# Reshaping a nanobody interface against archaeal PylS

The site on the archaeal protein PylS posed a problem of mixed chemistry. Its loops and helices placed nonpolar side chains among acidic groups, hydroxyls and exposed backbone. Covering nonpolar surface is generally favorable, whereas covering a polar group strips away water whose hydrogen bonds need replacing, and a nanobody here had to handle both.

Target sequence, possibly a single domain of the protein: MSDLVSSNEKEIAGMLRSPSRHQLAALEEDLAAALIARGFIEVKTPAFVSVASLEKMTITPEHPLYKQVFMIDDKRCLRPMHAMNLYYVMRKLRDHTDGPVKIFEIGSCFRKESHSGSHLEEFTMLNLVELGPEGDATEALKDHIGAVMKVTGLEYTLVREESDVYVETLDVEIDGGEVASGAVGPHVLDNAHDIHEPWSGIGFGLERLLMIMNEKSTVKKTGRSLSYLNGAKIN

Starting nanobody: EVQLVESGGGLVQPGGSLTLSCAASGFNLSNLLRAWYRQAPGKKRELVAYIFPSGEPVYMKSVKGRFTISRDNAKNSVYLQMNSLRAEDTAVYYCAAIDVWKEKIYWGQGTLVTVSS

The predicted pose of the binder on its target:
Amino acid sequence: MSDLVSSNEKEIAGMLRSPSRHQLAALEEDLAAALIARGFIEVKTPAFVSVASLEKMTITPEHPLYKQVFMIDDKRCLRPMHAMNLYYVMRKLRDHTDGPVKIFEIGSCFRKESHSGSHLEEFTMLNLVELGPEGDATEALKDHIGAVMKVTGLEYTLVREESDVYVETLDVEIDGGEVASGAVGPHVLDNAHDIHEPWSGIGFGLERLLMIMNEKSTVKKTGRSLSYLNGAKIN
Amino acid sequence: EVQLVESGGGLVQPGGSLTLSCAASGFNLSNLLRAWYRQAPGKKRELVAYIFPSGEPVYMKSVKGRFTISRDNAKNSVYLQMNSLRAEDTAVYYCAAIDVWKEKIYWGQGTLVTVSS
């Protein structure tokens, strides 16, 4: 009588025999390399942020997003996004150059699950921003999106919309689903952060990109997990 | 439906003072930025000041030190105290409520401020 090894068991055995980077870490590395080659500076900012920084983004106790924030204490929380930290870093780097400021961060963001389980409570965002791009900021953003999506090998569409608070928004969709949300400034909040130039920026959820790249039905198989390792169930 | 109604505009001499008020109807603007813009004849509408839900103000350079923005969330109202007025402050002043996350700005109808001898 022969035992058949499941595809799960074969994948696990393969990983134990020939270790490699976790798929999420490998995607992060490839994206970082592509952006560094385009002149972006990688930044690493704290995951612990002040409640005051939320309020500076107009996220107050009455705001729906506030209910999703993981509070540590009365003054500190886990960042639900990169934006507040990136505003600060790009403003400080502006003092050191007359040219474009191009930065990116790849790191965890945190939001409480409230409804469908359509997202992880700890998820990985790539955010990039260019302050003071040469030429048209929208075209610069399209070029940066192209570089990121080339790493993934995925076909995509761009969805452009007018905005009362930005110059415009530019979202990345695959099969009608949003995988990235981007915008072209100026933005009404820029003055509070001492930003006075055009800019462009976009955020990508990496677990969702991996889910699509690997043809999975859920981000639970591509993110941080005690049940899955590179999509293989381990328990 | 959100409606914003400015009041308090008028004629004032240079160096004088004036207080603008903006009452809002429509529910629950306490989470929004509240702002004052102005538009002088032949010019583009420009931001004057805004104030966060927390009460933290931000001022444009041309008015900093002379103007004070404040808000009363219980009354759904925002105010602009204008001191040391100059001829260049002559404009139609608009109050606004800004929903950053819905990407929407609500405008008032405007109130005229004339600074003249």

All structures and binding outcomes described here were computed, and none was measured. Residues are numbered sequentially along each chain rather than by an antibody convention. Each round tested a substitution in the parent, the best design up to that point.

In the starting model, the binder's CDR1 loop lay against target Thr58 and Glu62. CDR2 bridged the target segments around Lys56 and Ala192, while CDR3 reached from target Met57 to the loop around Asp164.

Round 1. Ile105Arg, in CDR3, was predicted to be neutral. The isoleucine had rested on target Asp164 and hydrogen-bonded to it through its own backbone. Arginine preserved this and added a hydrogen bond to the aspartate's backbone, but formed no salt bridge despite the opposite charges. The parent was kept.

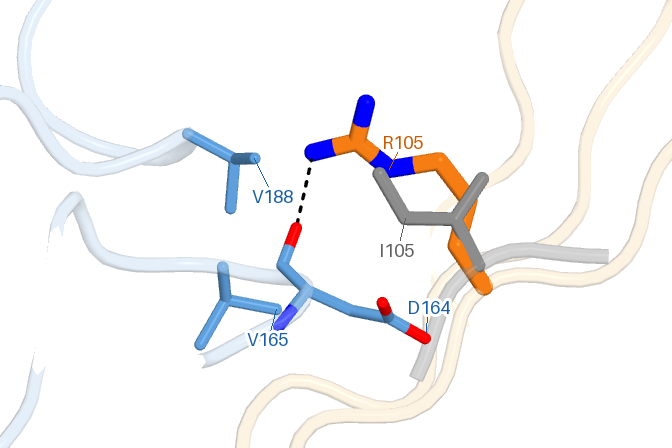
Ile105Arg with target Asp164, Val165 and Val188, showing the old side chain in gray, the new one in orange and target residues in blue. Dashes in these pictures mark polar contacts in a single prediction; some don't hold up in repeat predictions, and the text doesn't count them.

Round 2. Ile105Tyr left predicted binding about the same and was not kept. The ring extended the packing from target Asp164 to Val165, but the backbone hydrogen bond disappeared. Gain and loss may have cancelled.

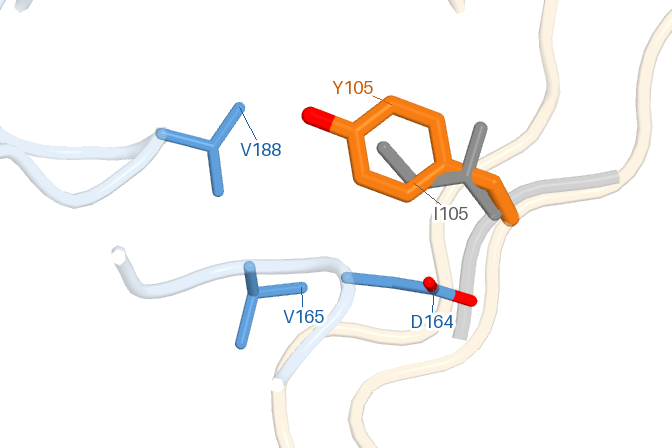
Ile105Tyr with target Asp164, Val165 and Val188.

Round 3. Asn31Glu, in CDR1, was expected neither to help nor to hurt. Glutamate lay against target Glu62, as asparagine had, but now brought like charges together. Water may have screened the repulsion. The parent retained Asn31.

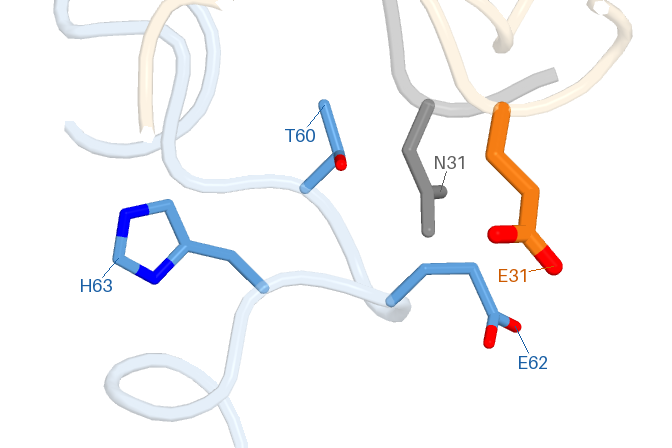
Asn31Glu beside target Thr60, Glu62 and His63.

Round 4. With Phe52Val, in CDR2, the modelled interface was about as good as before, so the parent stayed. Phenylalanine had touched target Glu55, Lys56, Thr58, Leu189 and Ala192, whereas valine reached only Lys56. The nanobody shifted, and its Trp101 lost contacts with target Thr58 and Ile59. New contacts possibly compensated, including a hydrogen bond from binder Tyr37 to the backbone of target Val188.

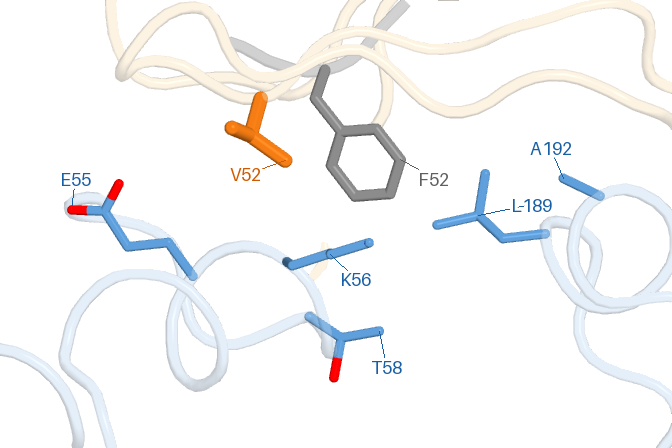
Phe52Val among target Glu55, Lys56, Thr58, Leu189 and Ala192.

Round 5. Leu33Tyr, in CDR1, was predicted to diminish binding and was discarded. Leucine had sat on target Thr58, while tyrosine instead met Leu189 and hydrogen-bonded to the Glu55 backbone. Binder Phe52 lost its contact with target Thr58, and binder Trp101 lost its hydrogen bond to Thr58 and its packing against Ile59. The larger ring seemed to gain its contacts at its neighbors' expense.

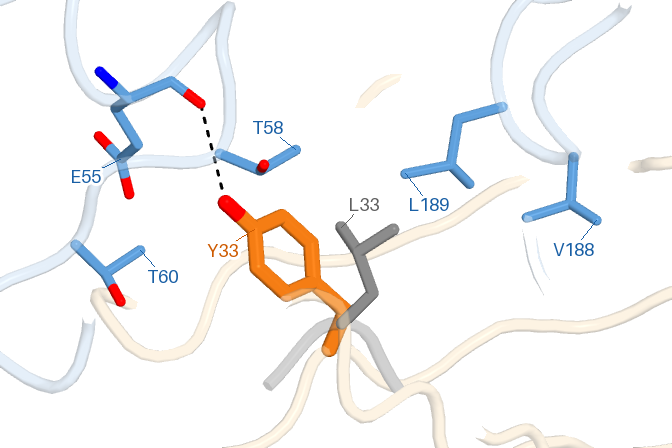
Leu33Tyr with target Glu55, Thr58 and Leu189.

Round 6. Asn31Asp was predicted to be harmless but no advance, and was set aside. Like glutamate, aspartate kept the contact with target Glu62 while placing a negative charge nearby. The position apparently tolerated an acid of either length.

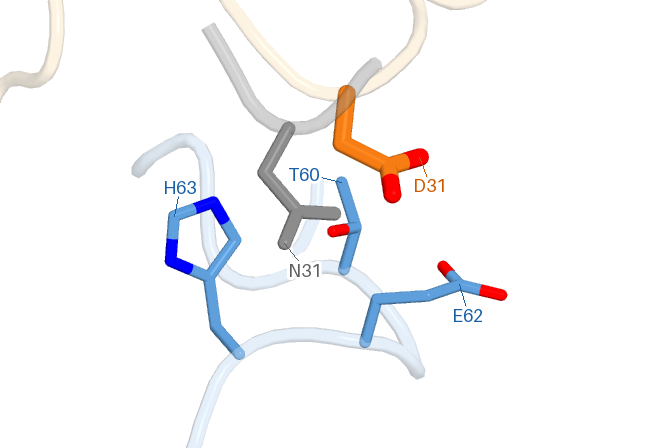
Asn31Asp beside target Thr60, Glu62 and His63.

Round 7. Glu56Ser, in CDR2, made little difference to predicted binding. The glutamate had no consistent partner on the target, and serine only grazed target Glu55, so there was probably little to lose or gain. The parent was unchanged.

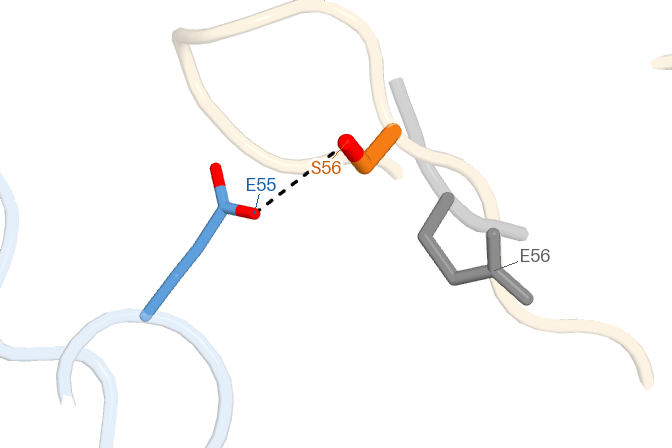
Glu56Ser near target Glu55.

Round 8. Phe52Leu was predicted to boost binding greatly, and this design became the parent. Of the ring's broad contacts, leucine retained only target Lys56. Binder Pro53 settled onto target Thr58, while binder Asn31 drew away from Glu62. Leucine may have fitted the space better than rigid phenylalanine or shorter valine, but valine had also touched Lys56, and the contacts did not explain so large a gain.

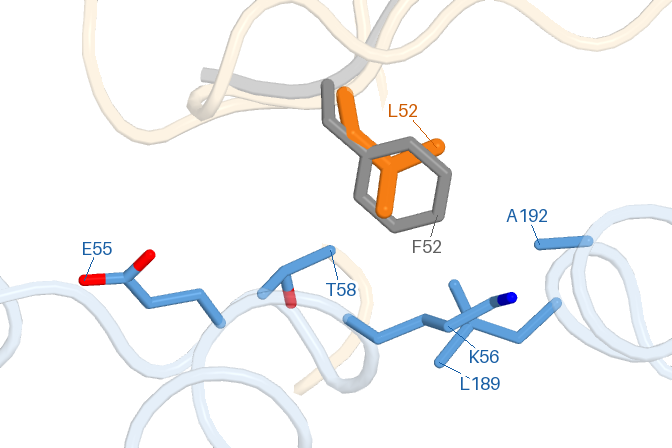
Phe52Leu among target Glu55, Lys56, Thr58, Leu189 and Ala192.

Round 9. Ile98Phe, in CDR3, was predicted to be strongly deleterious and was rejected. Isoleucine had only brushed target Val165 and Val188. With phenylalanine, the nanobody could not be placed reliably, leaving no new contacts to interpret. One possibility was that the ring lacked room.

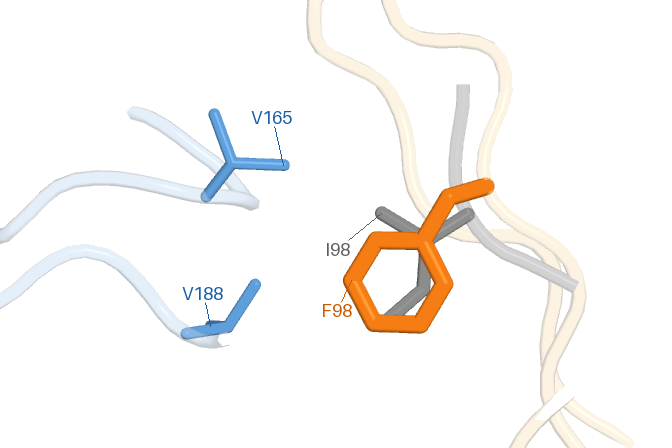
Ile98Phe with target Val165 and Val188.

Round 10. The modelled interface improved with Tyr50Phe, in CDR2, which was carried forward. Removing the hydroxyl ended the hydrogen bonds to the backbone of target Val188 and Ala192, but the ring still lay across Val188, Asn191 and Ala192. Binder Leu47 gained contact with target Val188, and binder Ile105 with Val165. A buried hydroxyl must repay the cost of leaving water, and this one may not have done so.

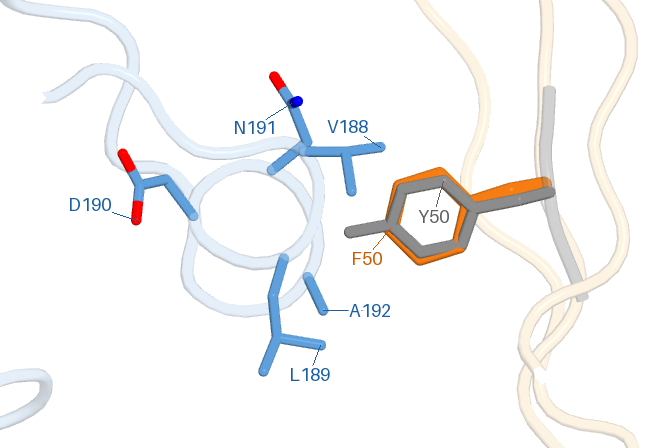
Tyr50Phe against the target segment from Val188 to Ala192.

Round 11. Asn31Ile was predicted to be beneficial and entered the parent. Asparagine had by now only skimmed target Thr58, Thr60 and Glu62, whereas isoleucine nestled against Glu62 and His63. Binder Leu33 also traded target Thr58 for Val188, and binder Pro53 left Thr60. Even polar residues offer carbon surface, which may explain why a hydrophobe helped where the acids, tested in an earlier parent, had not.

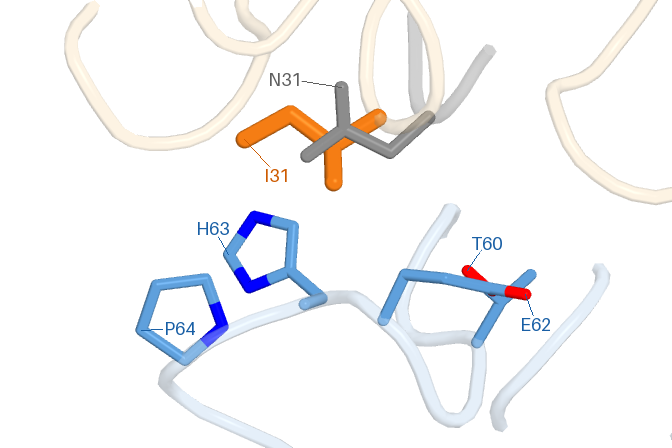
Asn31Ile beside target Thr60, Glu62, His63 and Pro64.

Round 12. Phe50Thr was expected to hurt and was dropped. Threonine made no lasting contact where the ring had covered target Val188, Asn191 and Ala192. Binder Leu47, Met60 and Val100 also parted from target Val188, Asn191 and Thr58, respectively. The ring's bulk seemed to support the surrounding interface.

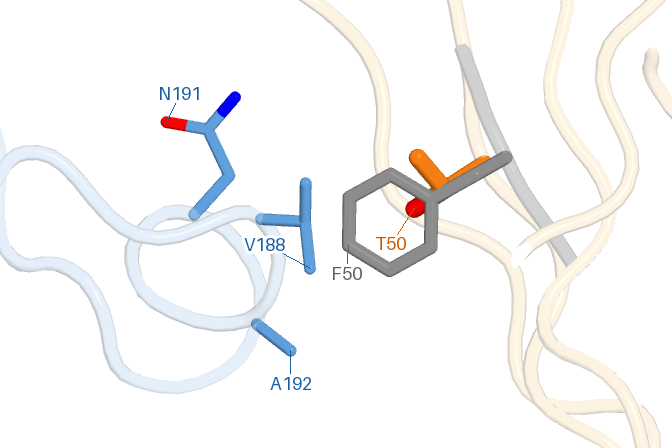
Phe50Thr with target Val188, Asn191 and Ala192.

Round 13. With Phe50Tyr, the modelled interface deteriorated, so Phe50 stayed. The hydrogen bonds to the backbone of target Val188 and Ala192 returned, but the ring no longer lay on Asn191. Binder Leu47 lost target Val188, and binder Val100 lost Thr58 and His187. This reversal agreed with round 10, suggesting that close packing mattered more here than the hydroxyl's bonds.

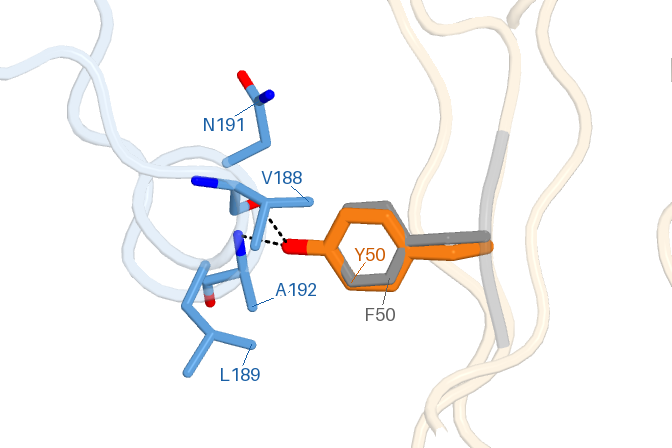
Phe50Tyr with target Val188, Leu189, Asn191 and Ala192.

Round 14. Ser54Lys, in CDR2, was predicted to be neutral and was not adopted. Lysine lay along target Glu55 and Thr60, which serine had scarcely reached, but made no salt bridge. The cost of restraining a flexible chain may have offset the added contact.

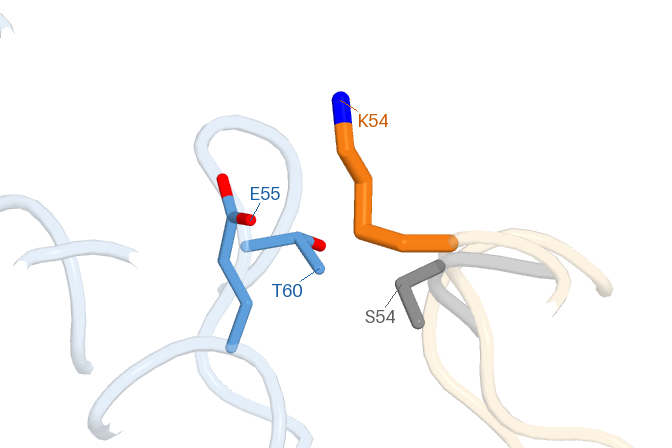
Ser54Lys near target Glu55 and Thr60.

Round 15. Predicted binding held steady with Ile98Val, and the parent kept isoleucine. Both side chains touched target Val188, so the extra carbon appeared dispensable. A salt bridge formed between binder Lys104 and target Asp164 without evident benefit.

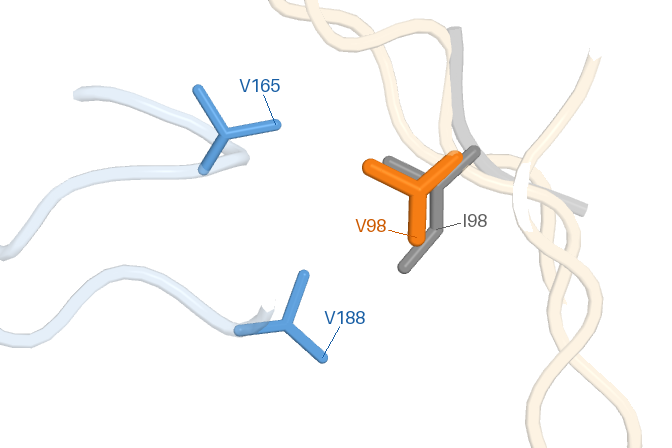
Ile98Val with target Val165 and Val188.

Round 16. Trp101Phe, in CDR3, was predicted to be harmless, though it did not displace the parent. Phenylalanine maintained the packing against target Ile59, His63, Leu65 and Met81. It gave up the packing on Met57 and the hydrogen bonds to Thr58 and the Met57 backbone. Tryptophan's main contribution was therefore probably its aromatic surface.

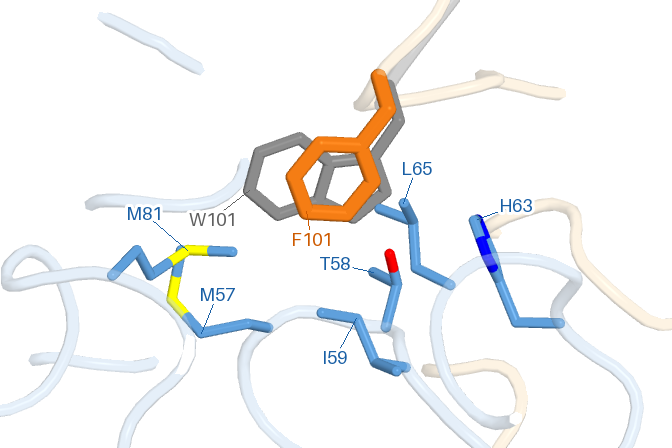
Trp101Phe among target Met57, Thr58, Ile59, His63, Leu65 and Met81.

Round 17. Lys104Phe, in CDR3, was predicted to be harmful and was rejected. Lysine had made only glancing contact with target Val165, and phenylalanine did little more at Asp164 and Val165, while binder Val100 lost target Thr58. The contacts gave no clear cause, though replacing a positive charge near an acidic loop with a poorly buried ring could have been costly.

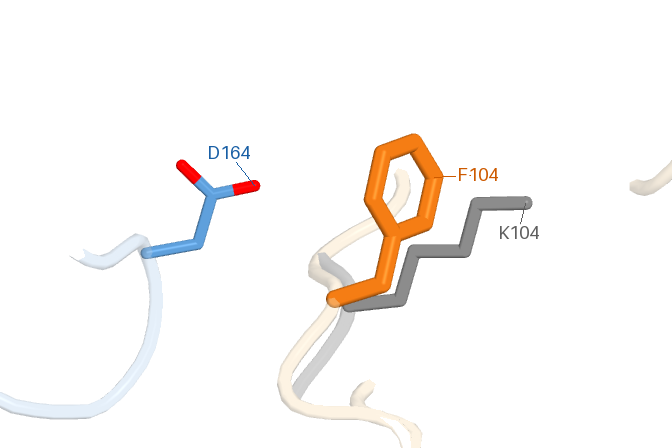
Lys104Phe near target Asp164.

The best design emerged from round 11 and combined Phe52Leu, Tyr50Phe and Asn31Ile. It was predicted to bind far better than the starting nanobody, and its interface was modelled with confidence.

Final nanobody: EVQLVESGGGLVQPGGSLTLSCAASGFNLSILLRAWYRQAPGKKRELVAFILPSGEPVYMKSVKGRFTISRDNAKNSVYLQMNSLRAEDTAVYYCAAIDVWKEKIYWGQGTLVTVSS

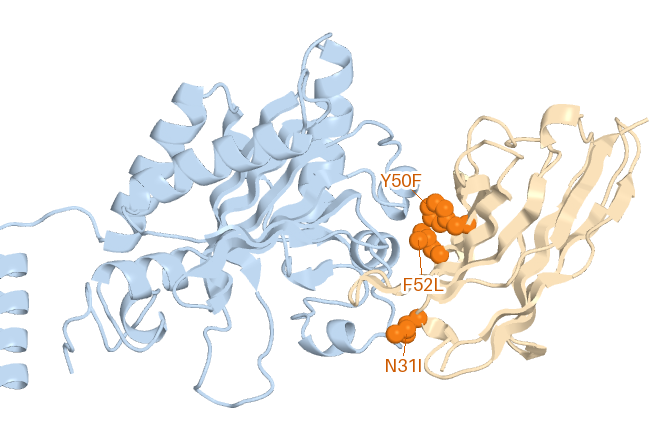
The whole final complex, with the target in pale blue, the binder in pale orange and the side chains that differ from the start as orange spheres.

Overall, the predictions favored well-fitted nonpolar side chains over additional polar bonds. Binder position 50 did best with a ring lacking a hydroxyl, laid over target Val188, Asn191 and Ala192 and flanked by binder Leu47, Val58 and Met60. Position 52 favored leucine against target Lys56, and position 31 favored isoleucine against target Glu62 and His63. In CDR3, either tryptophan or phenylalanine at 101 covered the target patch around Ile59, Leu65 and Met81, and either isoleucine or valine suited 98. Binder Val100 and Glu103 also lined the interface but were never varied.

Charges added at binder positions 31, 54 and 105 brought no predicted gain. The predictions favored avoiding tyrosine at 33, threonine or tyrosine at 50, phenylalanine at 104 and, above all, phenylalanine at 98.